Q: How can an antibody grip a site where greasy helical side chains sit beside a loop crowded with both kinds of charge? The target is the UPF0122 protein IAB14_05040 from Eubacteriales.

Target sequence: MEREKDIRIGILNDYYGSMLTDYQREMVRLYYDRDLSLAEIAEQYGVSRQAVREVLVRSRQKLLEWEDRLHLLAKLASVADKIEALIDRTDDPVLTTALQAILAEVKDI

Starting antibody Fv: VH: EVQLQQSGPELEKPGASVKISCKASGYDFTGFIMNWVKQSNGKSLEWIGNILAFYIFRSYNQKFKGRATLTVDKSSSTAYMQLKSLTSEDSAVYYCARDLSVNSPFVYWGQGTTLTVSS VL: DIQMTQSPASLSASVGETVTITCRASKNVYNKVAWYQQKQGKSPQLLVYNAKTLEEGVPSRFSGSGSGTQFSLKINSLQPEDFGSYYCQHNAESSSTFGGGTKLEIK

Predicted complex (target, then binder):
């Protein structure tokens, strides 16, 4: 868990984190996005390393389960790939600009 | 056990394109970034770019932008690096390498794929 | 881009000696420096990350040090299997750069 951190969890927290408590969401952000250790987070919150680990394990499970059921990011990635394929196939600069704008909106969700 | 198995040696002519594969096993392919590295003359290491299979994330070294294209096939857990408009300067060994975490070193490496570009 | 200047480019040493390889970053990279070993005909292998943390299975005769812009890899009591090439790398930004490498040869 601590040496190799699953990069998906930080991304999932950006999209589903509002369904976690603020405490859970911030711990996920500190651990996965800011790459703090369990010890550093525990010190910041005045709790044990094991307490931090338990929150992170539960939060990770929820985030992965929500994506497994909803497929939001998988669907967004599929749409983005299709738009990129269209951009690669067109020489029309007006169409390319429009597709790039749509792609930017998909990436910003 | 994490393993990265690359496709075999390539011999190409100037102006051609090549596509090198990197099949991953032993971990959740979508959970980590795959990097590509060029090694010239058995010495210089250059980062080409990276890709995350989980989400639409690709990044390229400016030197390779427009010539290198990184893609993945999630169903086969395989990453690809395509290089266009080959010159003799592209003759090198190419590695795929998986990171440890966000903004982190490359902990697992493929065996390397030798590309020879000659007339 | 942050450049990594590695020295020396080559180094000859005997078994049992202690050697130090250095790396200088063009900007502050904090502790986000890694070191790799590459034996002839093989892929690079991670030795040290976050400047000082040994990767699993790496002998304790290897040690990393430094922060900011100055970093070192020290190999105490060289063994026959330690000869090869060594590279530093920064991971402080989304892009990454390697040092030019150090070839460590038996004297």
């Amino acid at each position: 868990m601590e040496r190799e951190k699953d990069i998906r969890i930080g991304i999932l927290n950006d999209y589903y984190g509002s369904m976690l408590t603020d405490y859970q969401r911030e711990m996920v952000r500190l651990y996965y996005d800011r790459d703090l250790s369990l010890a550093e987070i525990a010190e910041q919150y005045g709790v044990s390393r094991q307490a931090v680990r338990e929150v992170l394990v539960r939060s990770r499970q929820k985030l992965l389960e929500w994506e497994d059921r909803l497929h939001l990011l998988a669907k967004l990635a599929s749409v983005a790939d299709k738009i990129e394929a269209l951009i690669d196939r067109t020489d029309d600069p007006v169409l390319t600009t429009a597709l790039q704008a749509i792609l930017a909106e998909v990436k910003d969700i | 056990e994490v393993q990265l198995q690359q496709s075999g040696p390539e011999l190409e002519k100037p102006g051609a394109s090549v596509k090198i594969s990197c099949k991953a096993s032993g971990y959740d392919f979508t959970g980590f970034i795959m990097n590509w590295v060029k090694q010239s003359n058995g010495k210089s290491l250059e980062w080409i770019g990276n890709i995350l299979a989980f989400y639409i994330f690709r990044s390229y070294n400016q030197k390779f932008k427009g010539r290198a294209t990184l893609t993945v096939d999630k169903s086969s857990s395989t990453a690809y690096m395509q290089l266009k408009s080959l010159t003799s300067e592209d003759s090198a060994v190419y590695y795929c390498a998986r990171d440890l975490s966000v903004n982190s070193p490359f902990v697992y490496w493929g065996q390397g794929t030798t590309l020879t570009v000659s007339s | 881009d942050i450049q990594m200047t590695q020295s020396p480019a080559s180094l000859s040493a005997s078994v049992g000696e202690t050697v130090t390889i250095t790396c200088r970053a063009s900007k502050n990279v904090y502790n986000k420096v890694a070191w790799y070993q590459q034996k002839q005909g093989k892929s690079p292998q991670l030795l040290v990350y976050n400047a000082k943390t040994l990767e699993e299975g790496v002998p304790s005769r290897f040690s990393g040090s430094g922060s900011g812009t100055q970093f070192s890899l020290k190999i105490n009591s060289l063994q026959p299997e330690d000869f090869g090439s060594y590279y530093c790398q920064h991971n402080a930004e989304s892009s990454s750069t390697f040092g030019g490498g150090t070839k460590l040869e038996i004297k």

A: It has to bury the nonpolar surface while finding partners for nearby polar groups. All structures and outcomes here are computer predictions, not measurements. Numbering is sequential along each chain.

Q: Does heavy-chain I33A, in CDR-H1, improve or worsen binding?

A: It improves predicted binding and becomes the running best. Ile33 rests against target Ile7; alanine only grazes it, while heavy-chain Val102 gains contact there. The smaller residue may let Ile7 settle against CDR-H3.

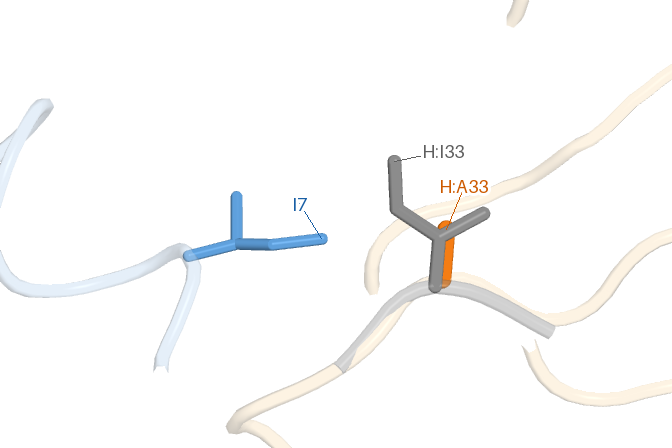
Heavy-chain I33A beside target Ile7, with the old side chain gray, the new one orange and target residues blue. Only one of the repeated predictions is pictured each time, with dashes for its possible hydrogen bonds; the description keeps to bonds found in a majority of the models.

Q: Is heavy-chain Y55W, in CDR-H2, a gain-of-affinity mutation?

A: No, predicted affinity is about unchanged, so tyrosine stays. Tyr55 touches target Ile11, Tyr15 and Leu73 and hydrogen-bonds to Tyr15. Tryptophan gives up Tyr15 but reaches Leu76 and Ala77, apparently an even trade.

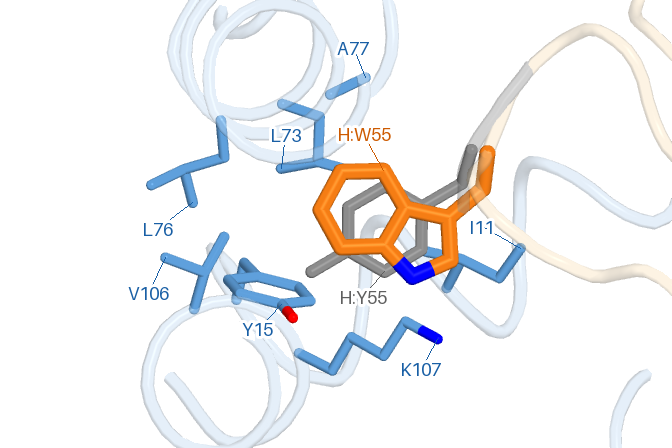
Heavy-chain Y55W among target Ile11, Tyr15, Leu73, Leu76 and Ala77.

Q: Does heavy-chain G31W, in CDR-H1, help, or is it a liability?

A: It's a severe predicted liability. Gly31 makes a backbone hydrogen bond with target Ile7. With tryptophan, the complex cannot be placed reliably; plausibly, so close an approach leaves no room for the ring.

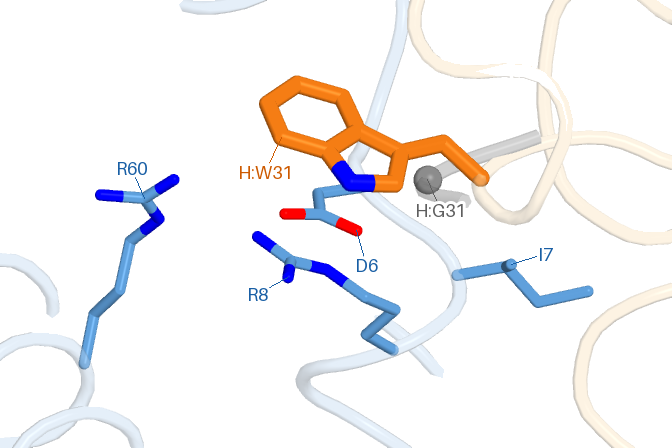
Heavy-chain G31W near target Asp6, Ile7 and Arg8.

Q: Would heavy-chain Y108F, in CDR-H3, hurt how this binder sticks?

A: Yes, it's predicted to hurt. Tyr108 hydrogen-bonds to target Arg3 and Glu4, whereas phenylalanine just brushes Glu4. The hydroxyl seems to be what suits this charged loop.

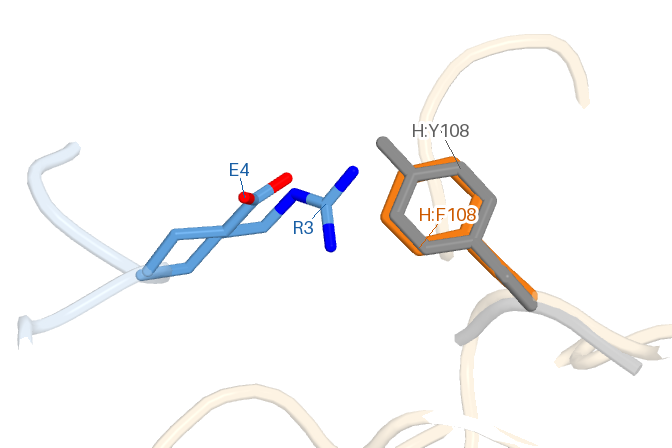
Heavy-chain Y108F beside target Arg3 and Glu4.

Q: Consider heavy-chain D28E, in CDR-H1. Does it raise, lower or preserve binding?

A: It raises predicted binding and joins I33A in the running best. Asp28's salt bridge with target Arg8 becomes a simple contact, while heavy-chain Ser101 gains a hydrogen bond to the backbone of target Lys5. These contacts don't clearly explain the gain.

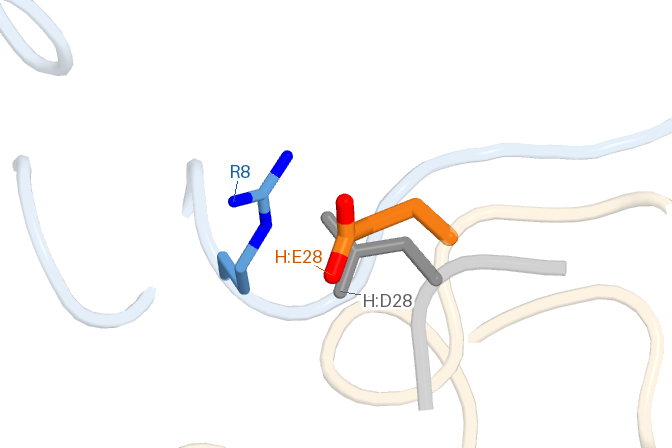
Heavy-chain D28E beside target Arg8.

Q: Does heavy-chain G31S push affinity up or down?

A: Up, by prediction, and it is carried forward. Serine keeps glycine's backbone bond to target Ile7, lies against Asp6, and hydrogen-bonds to Asp6 and Arg8. The Glu28 contact and Ser101's new bond disappear. A small hydroxyl apparently fits where tryptophan cannot, and can partner either charge.

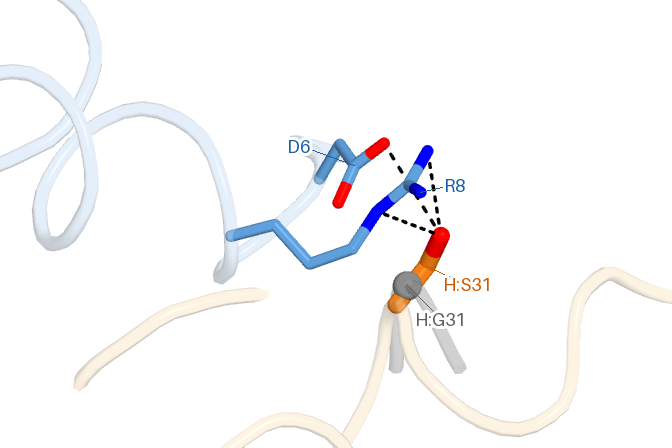
Heavy-chain G31S with target Asp6 and Arg8.

Q: Can you tell me whether heavy-chain V102K, in CDR-H3, improves or worsens binding?

A: It worsens computed binding. Valine's contact with target Ile7 gives way to a salt bridge with target Asp33, and heavy-chain Tyr55 and Ile56 lose some helix contacts. An exposed ion pair probably cannot repay the lost packing.

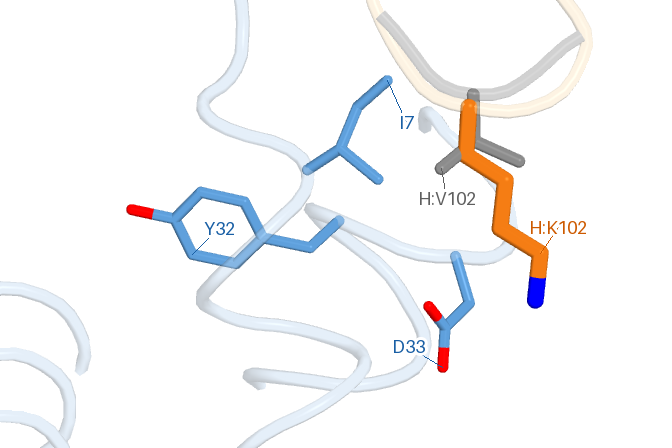
Heavy-chain V102K near target Ile7, Tyr32 and Asp33.

Q: Is heavy-chain I56A, in CDR-H2, a gain in affinity?

A: No, it reduces predicted affinity. Ile56 lies against target Ala77, Ala80 and Lys107; alanine makes no lasting contact. Neighbouring Tyr55 also shifts from target Tyr15 and Leu76 toward Glu67 and Ala74, suggesting that isoleucine holds the loop in register.

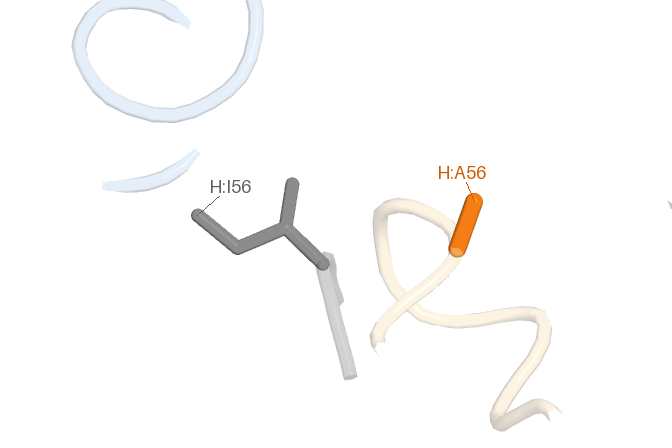
Heavy-chain I56A, with the old binder overlaid on the new pose and no target residue close enough to draw.

Q: Is heavy-chain Y55I an improvement or a liability?

A: A predicted liability. In the running best, Tyr55 spans target Ile11, Tyr15, Leu73, Leu76 and Ala77. Isoleucine keeps only Ile11 and Leu73, with no hydrogen bond, and heavy-chain Phe57 loses Ile11. Being hydrophobic seems insufficient without a ring's reach.

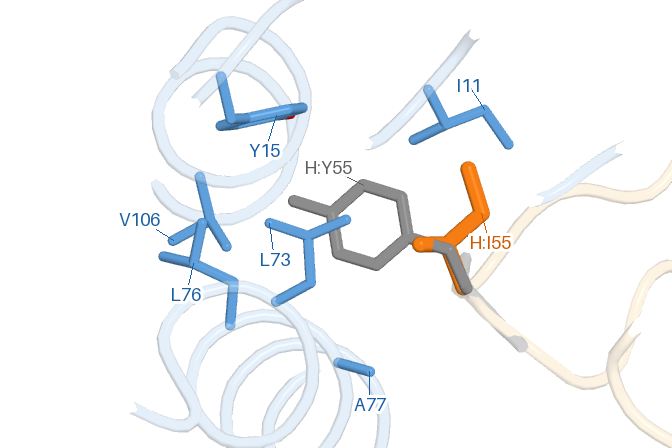
Heavy-chain Y55I among target Ile11, Tyr15, Leu73, Leu76 and Ala77.

Q: Would heavy-chain Y55V hurt binding?

A: Yes, it's expected to. Of tyrosine's partners, valine retains just target Ile11, and heavy-chain Ile56 comes away from target Ala77, Ala80 and Lys107. The two neighbours appear to support each other.

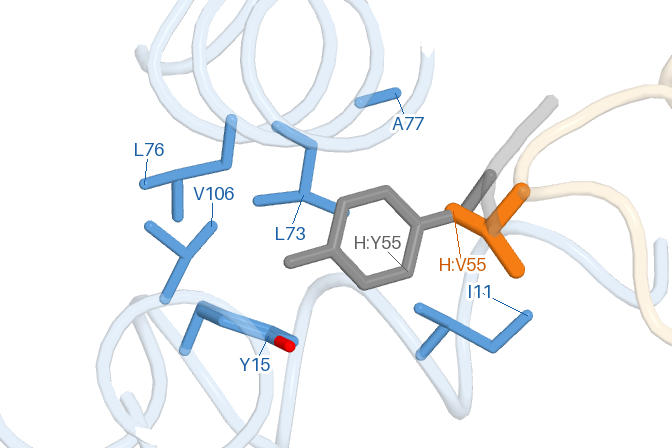
Heavy-chain Y55V near target Ile11, Tyr15 and Leu73.

Q: Consider heavy-chain L100E, in CDR-H3. Is binding raised, lowered or preserved?

A: Lowered, in the prediction. Leu100 lies along target Arg3 and Glu4, with a backbone hydrogen bond to Lys5. Glutamate keeps that bond and forms a salt bridge with Arg3, but sits close to Glu4, which loses its bond to heavy-chain Tyr108. Repulsion likely outweighs the new pairing.

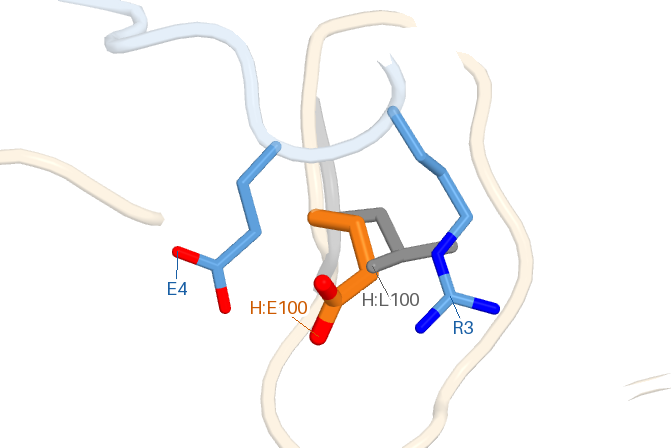
Heavy-chain L100E beside target Arg3 and Glu4.

Q: Which way does heavy-chain L52F, in CDR-H2, push affinity?

A: Down, as modelled. Leucine touches target Ile7, and phenylalanine adds Arg8 and Ile11. Other contacts appear, including a salt bridge from light-chain Glu56 to target Arg3, but heavy-chain Tyr55 loses its packing against target Tyr15. The extra bulk may unsettle the loop, though the contacts leave this unclear.

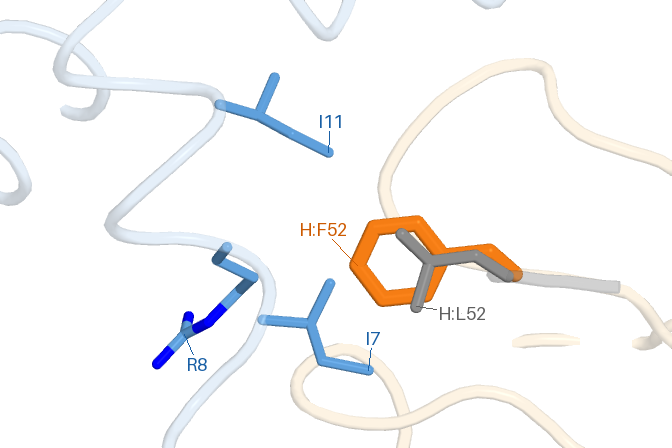
Heavy-chain L52F with target Ile7, Arg8 and Ile11.

Q: Does heavy-chain I56N improve or worsen binding?

A: It worsens predicted binding. Like alanine, asparagine gives up target Ala77, Ala80 and Lys107, and heavy-chain Tyr55 makes the same shift toward target Glu67. Since asparagine is nearer isoleucine's size, the position seems to need nonpolar character as well as bulk.

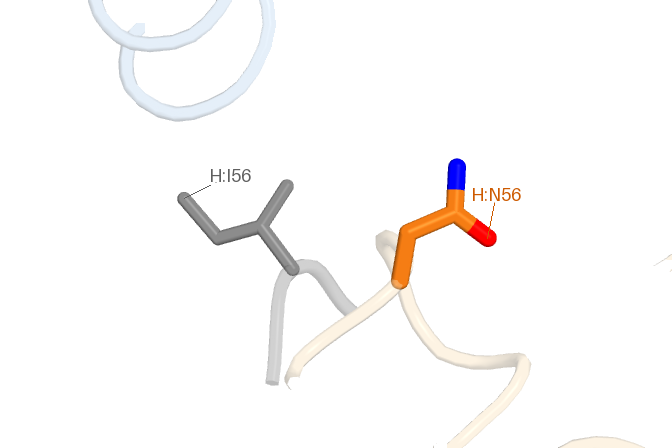
Heavy-chain I56N, with the old binder overlaid on the new pose and no target residue near enough to show.

Q: Does heavy-chain L100V gain affinity?

A: No, computed affinity is about the same, so leucine stays. Valine keeps the contact with target Glu4 and the backbone bond to Lys5. It lets go of Arg3, which heavy-chain Val107 and light-chain Tyr49 pick up, perhaps compensating.

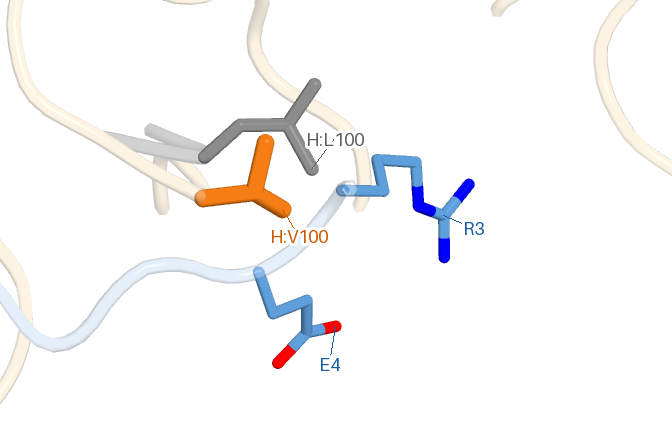
Heavy-chain L100V beside target Arg3 and Glu4.

Q: Does heavy-chain Y55R improve binding, or is it a liability?

A: It's a predicted liability. Arginine still hydrogen-bonds to target Tyr15 but loses tyrosine's nonpolar contacts, and heavy-chain Ile56 loses its hold too. Since tryptophan manages without that bond, broad aromatic packing looks more important.

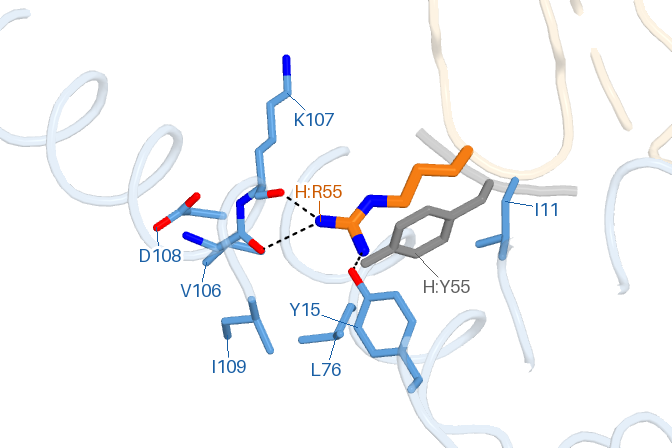
Heavy-chain Y55R near target Ile11, Tyr15 and Leu76.

Q: Would heavy-chain S101E, in CDR-H3, hurt binding?

A: Yes, it's predicted to hurt badly. Ser101 sits against target Lys5, yet glutamate yields no trustworthy binding arrangement. Crowding or repulsion from target Asp35 is possible, but there are no dependable contacts to check.

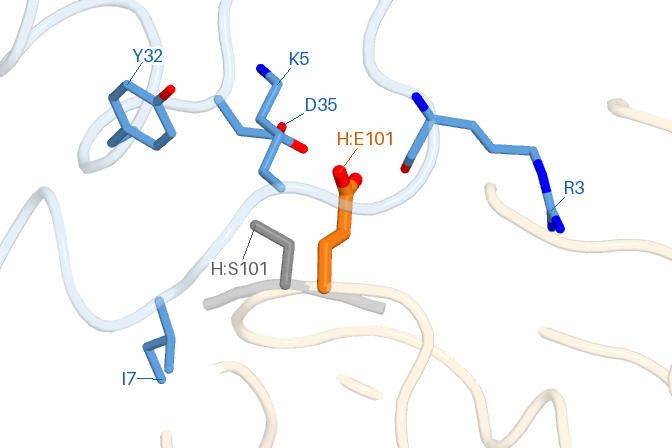
Heavy-chain S101E near target Arg3, Lys5, Tyr32 and Asp35.

Q: Which candidate is best overall?

A: Heavy-chain D28E+G31S+I33A, with far better predicted binding than the start and a confidently modelled interface.

Final sequence: VH: EVQLQQSGPELEKPGASVKISCKASGYEFTSFAMNWVKQSNGKSLEWIGNILAFYIFRSYNQKFKGRATLTVDKSSSTAYMQLKSLTSEDSAVYYCARDLSVNSPFVYWGQGTTLTVSS VL: DIQMTQSPASLSASVGETVTITCRASKNVYNKVAWYQQKQGKSPQLLVYNAKTLEEGVPSRFSGSGSGTQFSLKINSLQPEDFGSYYCQHNAESSSTFGGGTKLEIK

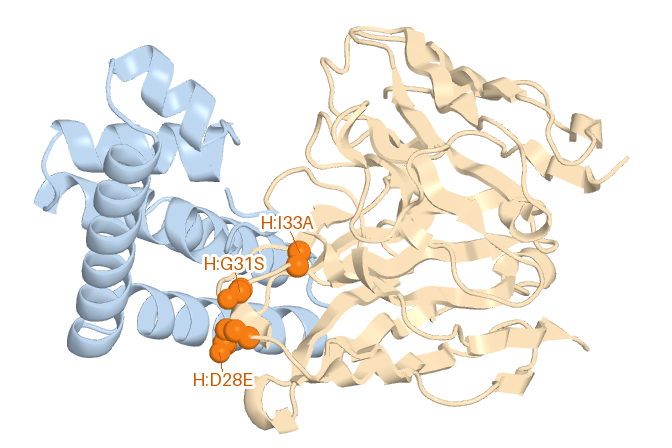
The final complex, with the target pale blue, the binder pale orange and the mutated side chains as orange spheres.

Q: What does this target want from a binder?

A: On the helices, the predictions favor a nonpolar heavy-chain CDR-H2, with a large aromatic at 55 and isoleucine at 56. Around target Ile7, they favor modest side chains: heavy-chain Ala33, Leu52 and Val102. Along the charged loop, they favor heavy-chain Ser31, Ser101, Tyr108's hydroxyl, and leucine or valine at 100. Glutamate is preferred to aspartate at 28, although it ends up without a contact.

Heavy-chain Phe54 also covers target Ile11, Leu12 and Leu73. Salt bridges join heavy-chain Arg58 and Arg98 to target Glu84 and Glu4, and light-chain Lys32 and Glu55 to target Asp35 and Arg3. No candidate tests these positions.

In the heavy chain, the predictions argue against bulky rings at 31 or 52, the smaller or polar replacements tried at 55 and 56, and the charges tried at 100 to 102, even when a new salt bridge forms.